# Side-chain swaps in a nanobody against a DUF4326 domain-containing protein

The target is a DUF4326 domain-containing protein, with the sequence: MKPDITVVNKHHKAVGEYIGRGSPLGNPIPINNEIGDTRTVVIAKYKVWLDQKIADEDPVVCNELNRLAHIVMQDKPLRLVCYCKPQACHGDVIRAVLLKALKDLK

The starting nanobody, numbered sequentially rather than by an antibody scheme, is: QVQLQESGGGLVQAGGSLRLSCAASGSIEYMYNLGWYRQAPGKQRELVAVIIVKRIDYADSVKGRFTISRDNAKNTVYLQMDSLRPEDTAVYYCNAEDLFRPKGDYWGQGTQVTVSS

Here is the predicted structure of the unmutated complex.
């Protein structure tokens, strides 16, 4: 079965796994409008942060990623819920990390 | 870092039973796989039983005789071994694998099982 992982907006009352502010995978990087941070820059910084957390074997991040992967490995659709609107967000980074890990399973 | 410690090995007569335990120092609930391997003298380590999420697989040589199980609340994996045969004699190792942690392939030190005829 192919993995079914989507990023959805909570504004549309989507049911899924919350990845926004306050959750284990919430984006901790503030947007600094005074220095011109764009959404793309903030998302790229999130990717660096997430990669570092995985490399450090951070238990909060790694345990949550394992939990989300278990949903997909049970052939269930995974909805990553945030408030980031339909635009690109840190959820796209989480989705990519999960898909890569699941693709390489023996 | 998760540490695994096996126990429950020993000497048993053919046809007897043993129950192995593997205590983990941390949570095993969302490990990618949990398994038992064995290595007899002069042989390569071989898979005995594995839990991959909801699926359980056994080596053909132990099917119907061995049962793997787990207790997430106690962070423990078990191997119930029934109808033991002399060819089951080996050191038995517990294994757990984390999908995301780079060093997340954990092994115990092993417990000896000896089955006498």
């Amino acid at each position: 079965m192919k993995p079914d992982i989507t990023v959805v907006n909570k504004h549309h009352k989507a049911v899924g796994e919350y990845i926004g502010r306050g959750s284990p995978l919430g984006n901790p990087i503030p947007i600094n409008n005074e220095i011109g941070d764009t959404r793309t820059v903030v998302i790229a910084k999130y990717k660096v942060w997430l990669d570092q957390k995985i490399a450090d074997e951070d238990p909060v991040v790694c345990n949550e990623l394992n939990r989300l992967a278990h949903i997909v490995m049970q052939d269930k659709p995974l909805r990553l819920v945030c408030y980031c609107k339909p635009q690109a967000c840190h959820g796209d980074v989480i989705r990519a990390v999960l898909l890569k890990a699941l693709k390489d399973l023996k | 870092q998760v540490q695994l410690q096996e126990s429950g090995g020993g000497l048993v007569q053919a046809g007897g039973s043993l129950r192995l335990s593997c205590a983990a120092s941390g949570s095993i609930e969302y490990m990618y796989n949990l398994g038992w391997y064995r290595q007899a003298p002069g042989k390569q380590r071989e898979l005995v039983a594995v839990i991959i999420v909801k699926r359980i697989d056994y080596a053909d040589s132990v099917k119907g005789r061995f049962t793997i199980s787990r207790d997430n609340a106690k962070n423990t994996v078990y191997l119930q071994m029934d109808s033991l045969r002399p060819e089951d004699t080996a050191v038995y190792y517990c294994n757990a694998e984390d999908l995301f942690r780079p060093k997340g392939d954990y092994w115990g030190q092993g417990t000896q099982v000896t089955v006498s005829s």

All structures and binding outcomes here come from computation, and none is an experimental measurement.

1. The first mutant carries Lys103→Arg in the binder's CDR3, where the lysine's backbone hydrogen-bonds to target Glu57. It is predicted to be a much weaker binder than the starting design, which remains the running best. The arginine forms a salt bridge with Glu57, but the backbone bond goes, as do the contacts of binder Met31 and Val53 with target His70. The new ion pair may come at the cost of a poorer overall fit.

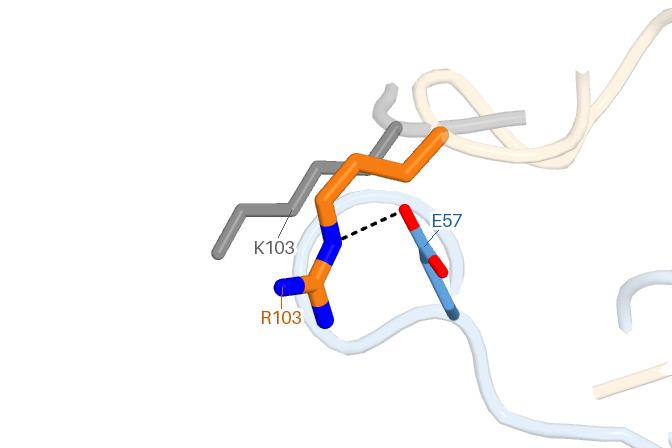
Lys103→Arg beside target Glu57, with the old side chain in gray, the new one in orange and target residues in blue. In every panel, a dashed line is a polar contact in that particular model; the description keeps to bonds found in a majority of the models.

2. Asp57→Asn alters a binder CDR2 residue that has no steady contact with the target. Once this swap is in the sequence, predicted affinity is higher, and the mutant becomes the running best. The asparagine makes no steady contact either, so direct interactions do not explain the gain. Removing a negative charge may help at a distance.

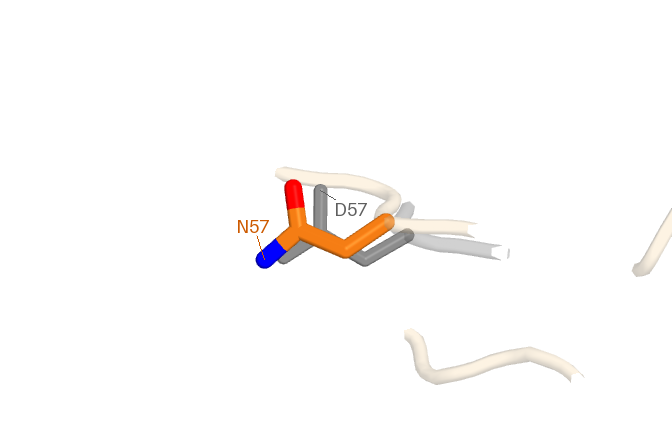
Asp57→Asn, with no target residue near enough to be drawn.

3. Lys103→Arg is now made alongside Asn57, in a binder whose lysine both packs against target Glu57 and bonds to it through the backbone. The swap is likely to be highly detrimental to binding and is discarded. This time the arginine only grazes target Asp104, while binder Arg101 loses its packing on Glu57 and binder Pro102 leaves target Ile54. Both arginine mutants lack the backbone bond, which suggests that its geometry matters more than simply keeping a positive charge.

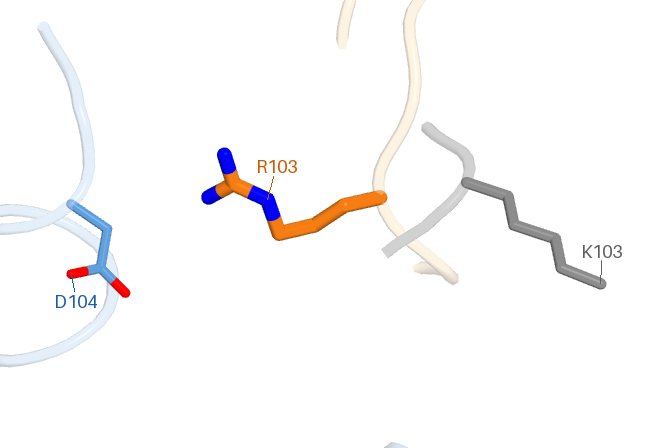
Lys103→Arg with target Asp104, the old binder laid onto the new pose.

4. Gly104→Phe puts an aromatic ring on a CDR3 residue that only brushes target Glu57. If it is introduced, the predicted verdict is severe impairment, so glycine stays. The phenylalanine finds no steady partner, and binder Pro102 again parts from target Ile54. Glycine permits backbone angles that other residues disfavor, and the loop may need that freedom.

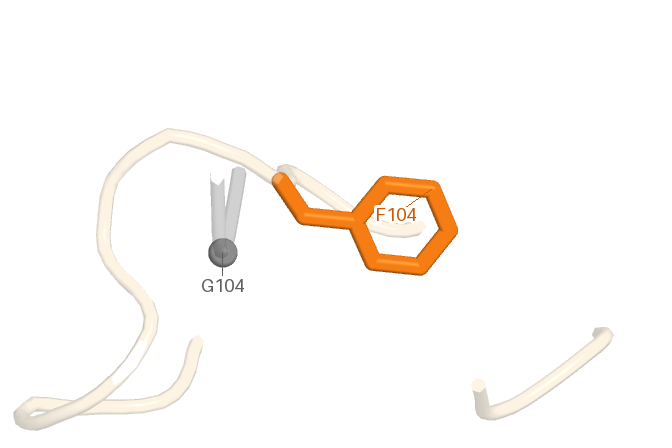
Gly104→Phe, with no target residue within drawing range.

5. Glu97→Arg reverses the charge of a CDR3 residue with no steady target contact. This mutant is predicted to bind more strongly than the running best and takes its place. The arginine also stays clear of the target, leaving the gain unexplained by contacts. As at binder position 57, an acidic group has gone, so the cause may be electrostatic or lie within the nanobody itself.

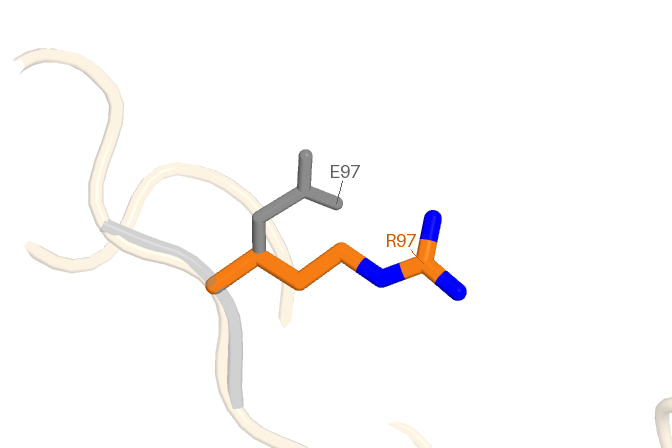
Glu97→Arg, with no target residue close enough to appear.

6. Arg101→Tyr replaces a CDR3 side chain that packs against target Glu57 and Cys62 and hydrogen-bonds to Asn63. The mutant is predicted to be comparable to the running best, which keeps its arginine. Tyrosine preserves all three interactions and adds packing on Asn63. A large side chain with a hydrogen-bonding tip appears sufficient, even without a charge. Binder Val53 loses target His70 and binder Phe100 loses target Ala69, so those contacts can evidently lapse without a net penalty.

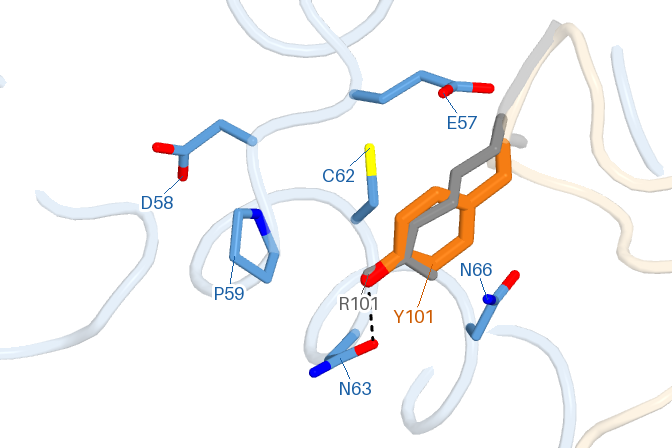
Arg101→Tyr among target Glu57, Asp58, Pro59, Cys62, Asn63 and Asn66.

7. Asp98→His changes the CDR3 residue that hydrogen-bonds to target Asn66. With histidine in place, modelled affinity is far lower, and the swap is dropped. The ring rests against Asn66 without making the bond, and neighboring binder residues shift, Phe100 reaching target Ile54 and Cys62 while Arg101 leaves Cys62. A short carboxylate probably pairs with the asparagine's amide in a way that the bulkier ring cannot.

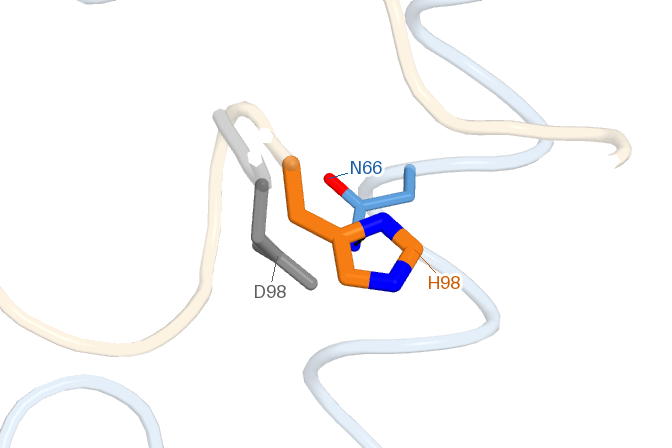
Asp98→His next to target Asn66.

8. Arg101→Ser shortens the binder side chain that spans target Glu57, Cys62 and Asn63. Relative to the running best, it is likely to be detrimental to binding, and arginine is retained. Serine makes only glancing contact with Glu57, and binder Pro102 loses target Ile54. Since tyrosine is tolerated here, the likely shortcoming is reach: serine has a hydroxyl too, but holds it close to the backbone.

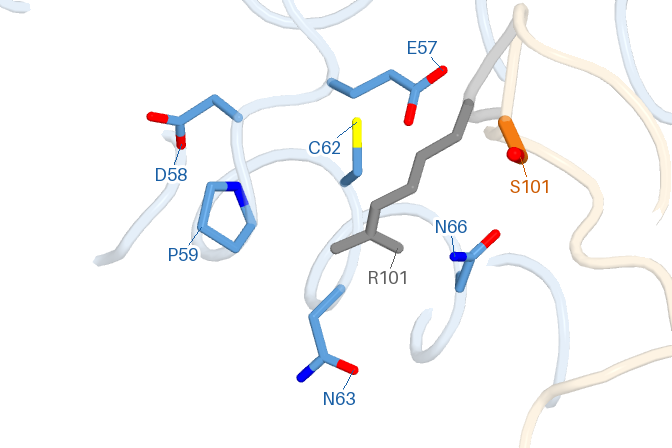
Arg101→Ser with target Glu57, Asp58, Pro59, Cys62, Asn63 and Asn66.

9. Leu99→Phe enlarges a CDR3 residue that packs against target Ala101 and Leu105 and makes a backbone hydrogen bond to Asn66. The predicted verdict is essentially no change, and leucine stays. The ring covers target Asn66, Ala69, His70, Met73 and Leu105 but gives up Ala101 and the backbone bond. Binder Met31 and Tyr32 gain hydrogen bonds to target His70 and the Leu105 backbone, respectively. These gains and losses seem to cancel.

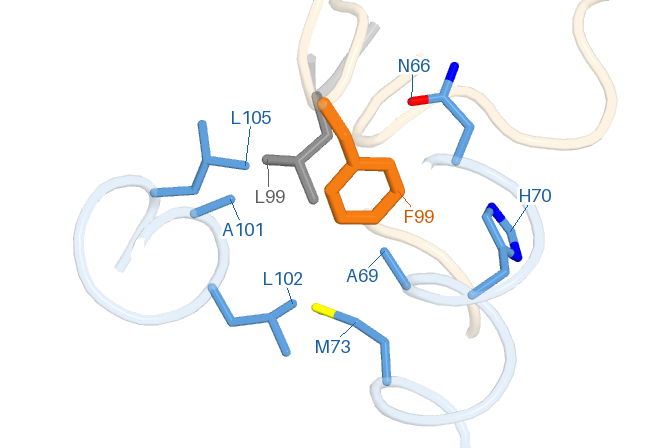
Leu99→Phe amid target Asn66, Ala69, His70, Met73, Ala101, Leu102 and Leu105.

10. Phe100→Asp puts a carboxylate in place of the CDR3 ring that nestles among target Leu65, Asn66, Ala69, Val97, Leu98 and Ala101. This mutant is predicted to bind far more weakly than the running best and is set aside. It cannot be placed on the target with confidence, so no new contacts can be assigned. A small charged group would presumably leave this largely nonpolar pocket unfilled and be costly to strip of water.

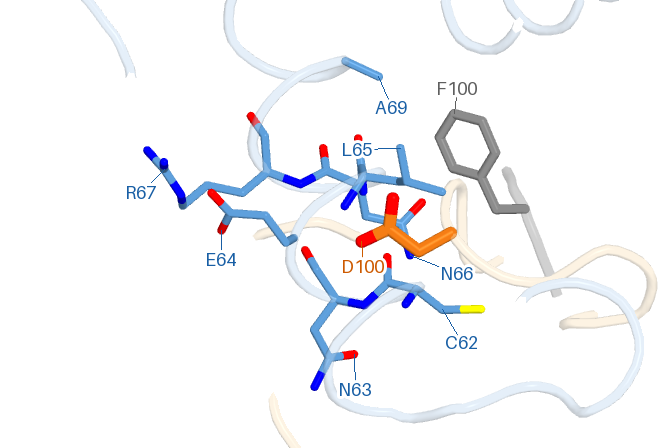
Phe100→Asp laid onto the earlier design's pose, near target Cys62, Asn63, Glu64, Leu65, Asn66, Arg67 and Ala69.

11. Phe100→Tyr adds a hydroxyl to the binder ring in that same pocket. The result is a weaker predicted binder than the running best, so phenylalanine remains. Tyrosine keeps most of the packing and gains a backbone hydrogen bond to target Asn66, but loses Ala69. The hydroxyl is probably too polar or too bulky for the site. Together with the aspartate mutant, this points to a preference for a wholly nonpolar ring.

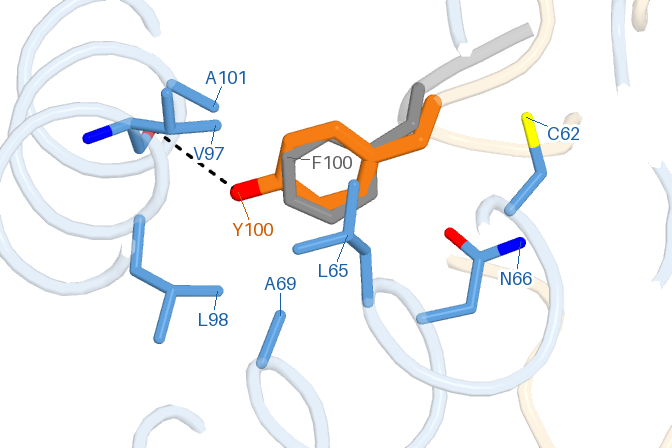
Phe100→Tyr surrounded by target Cys62, Leu65, Asn66, Ala69, Val97, Leu98 and Ala101.

12. Tyr32→Ser removes a CDR1 ring that lies against target Met73 and Leu105. Once serine is present, affinity is expected to be higher, and this mutant becomes the running best. The serine makes only slight contact with those two residues, so added packing cannot account for the gain. The tyrosine may have crowded this edge of the interface.

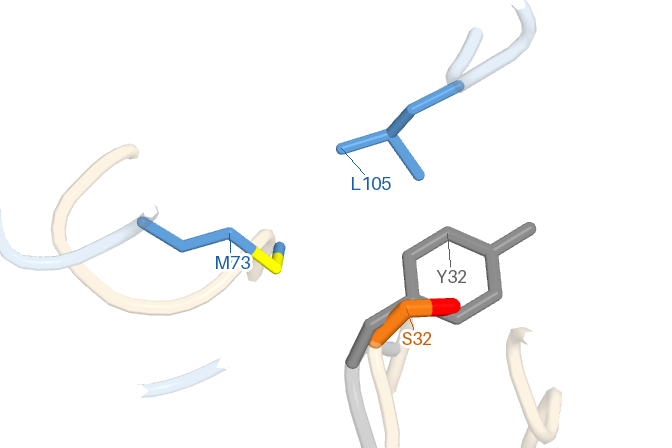
Tyr32→Ser facing target Met73 and Leu105.

13. Leu99→Phe is made in the binder that now carries Ser32, where leucine still packs against target Ala101 and Leu105 and bonds to Asn66 through its backbone. Here the swap is likely to be detrimental to binding, and it is not kept. The ring touches target Asn66, Ala69, Met73 and Leu105, again sacrificing Ala101 and the backbone bond. It now misses His70, and CDR1 gains no hydrogen bonds. The compensation seen earlier may have depended on binder Tyr32.

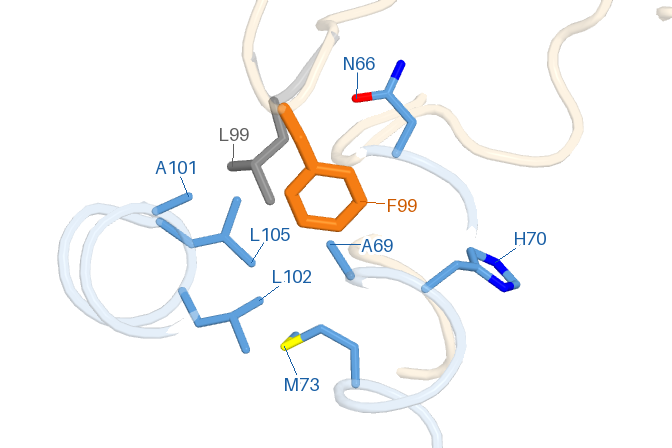
Leu99→Phe in the Ser32 binder, with target Asn66, Ala69, His70, Met73, Ala101, Leu102 and Leu105.

14. Ile52→Leu moves the branch point of a CDR2 side chain that touches target Leu105. The computed verdict is little or no change, and isoleucine is retained. Leucine has no steady target contact, while binder Ser32 settles against target Met73. The lost contact is probably minor, or is offset by the new one.

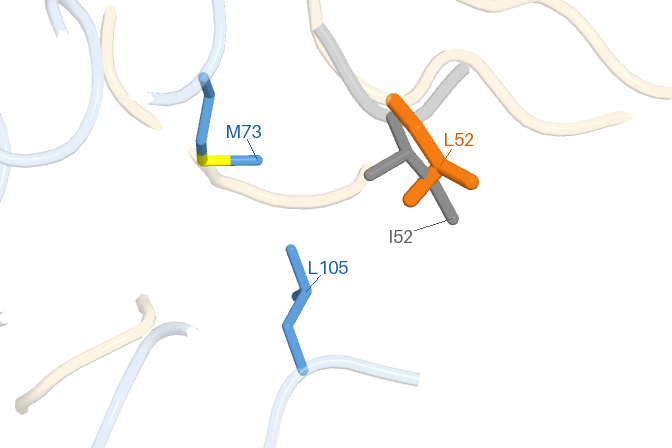
Ile52→Leu near target Met73 and Leu105.

15. Arg97→Lys exchanges one basic side chain for another at a CDR3 position without a steady target contact. This mutant is predicted to bind about as strongly as the running best, which keeps arginine. Lysine likewise has no steady partner. The earlier gain at this position therefore seems to reflect the change in charge, or the loss of glutamate, more than anything particular to arginine.

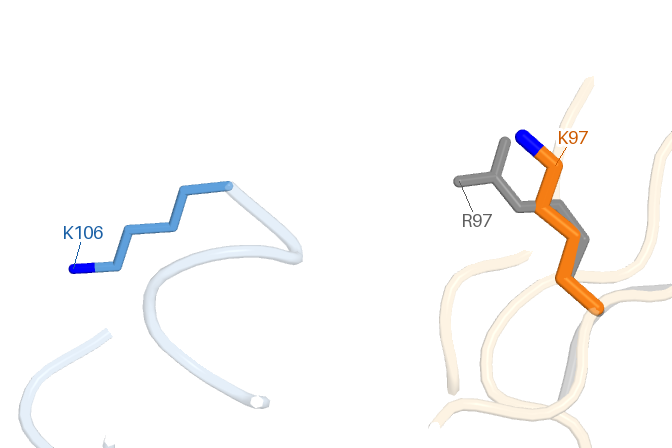
Arg97→Lys with target Lys106.

16. Gly104→Arg gives a long, charged side chain to the CDR3 residue that skims target Glu57. The mutant is a much weaker predicted binder than the running best and is discarded. Arginine makes no steady contact, binder Pro102 and Lys103 lose their packing on target Ile54 and Glu57, and binder Lys54 loses a salt bridge to target Asp75. That side chains as different as phenylalanine and arginine both fare so poorly suggests a need for glycine's small size or flexibility.

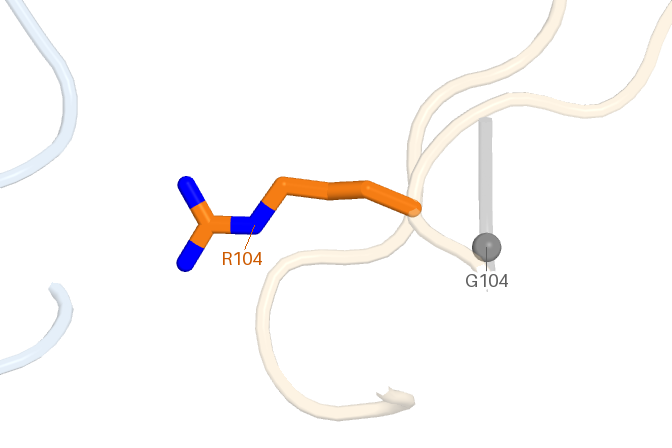
Gly104→Arg, with no target residue near enough to be shown.

17. Tyr30→Thr trims a CDR1 side chain that lies across target Asn66, Arg67 and His70. With threonine in the sequence, predicted affinity is lower, and tyrosine stays. Threonine still touches Asn66 and His70 but no longer reaches Arg67, and binder Leu99 loses its backbone bond to Asn66. The broad ring probably covers this helix face in a way that a short side chain cannot.

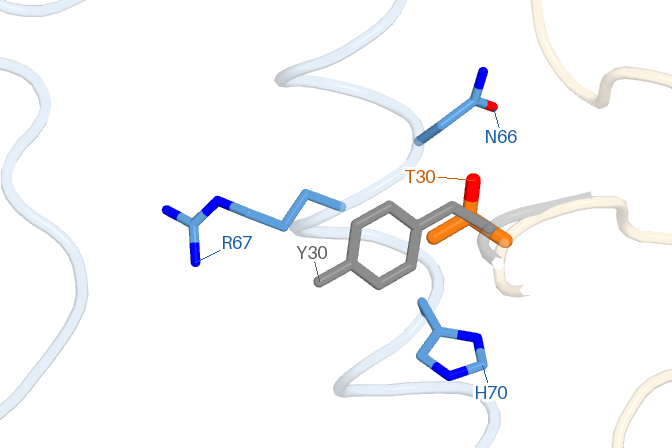
Tyr30→Thr against target Asn66, Arg67 and His70.

The best design overall is mutant 12, which combines Tyr32→Ser, Asp57→Asn and Glu97→Arg. It is predicted to bind far better than the starting nanobody, and its interface is modelled with confidence. Its sequence is: QVQLQESGGGLVQAGGSLRLSCAASGSIEYMSNLGWYRQAPGKQRELVAVIIVKRINYADSVKGRFTISRDNAKNTVYLQMDSLRPEDTAVYYCNARDLFRPKGDYWGQGTQVTVSS

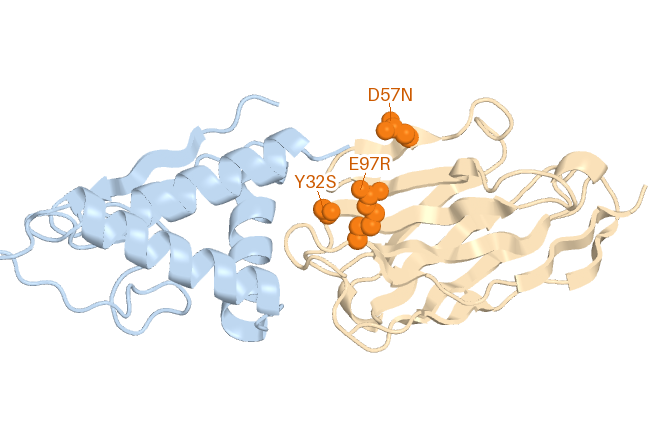
The final complex, with the target in pale blue, the binder in pale orange and the side chains that differ from the start as orange spheres.

On this largely helical target surface, the predictions favor a binder anchored by CDR3. Binder position 100 calls for phenylalanine in the pocket lined by target Leu65, Ala69, Val97, Leu98 and Ala101. Target Asn66 is best met by hydrogen bonds from binder Asp98 and the backbone of Leu99. Binder position 101 needs a long hydrogen-bonding side chain, arginine or tyrosine, to reach target Glu57, Cys62 and Asn63. Binder Pro102 and Lys103 hold the loop against target Ile54 and Glu57, apparently helped by glycine at position 104.

Outside CDR3, the predictions favor a broad ring at binder position 30, over target Asn66, Arg67 and His70, and a small residue at position 32. Binder Val53 and Lys54 extend the interface across target Met73, Gln74 and Asp75, although neither is varied. Away from direct contact, asparagine is preferred to aspartate at binder position 57, and a basic residue to glutamate at 97.

The changes to avoid in the binder, by these predictions, are polar or charged groups at position 100, short side chains at 30 or 101, histidine at 98, arginine at 103, bulk at 104, and phenylalanine at 99 when position 32 is serine. Every predicted gain comes from the edge of the interface or beyond it, with the CDR3 contact residues left intact.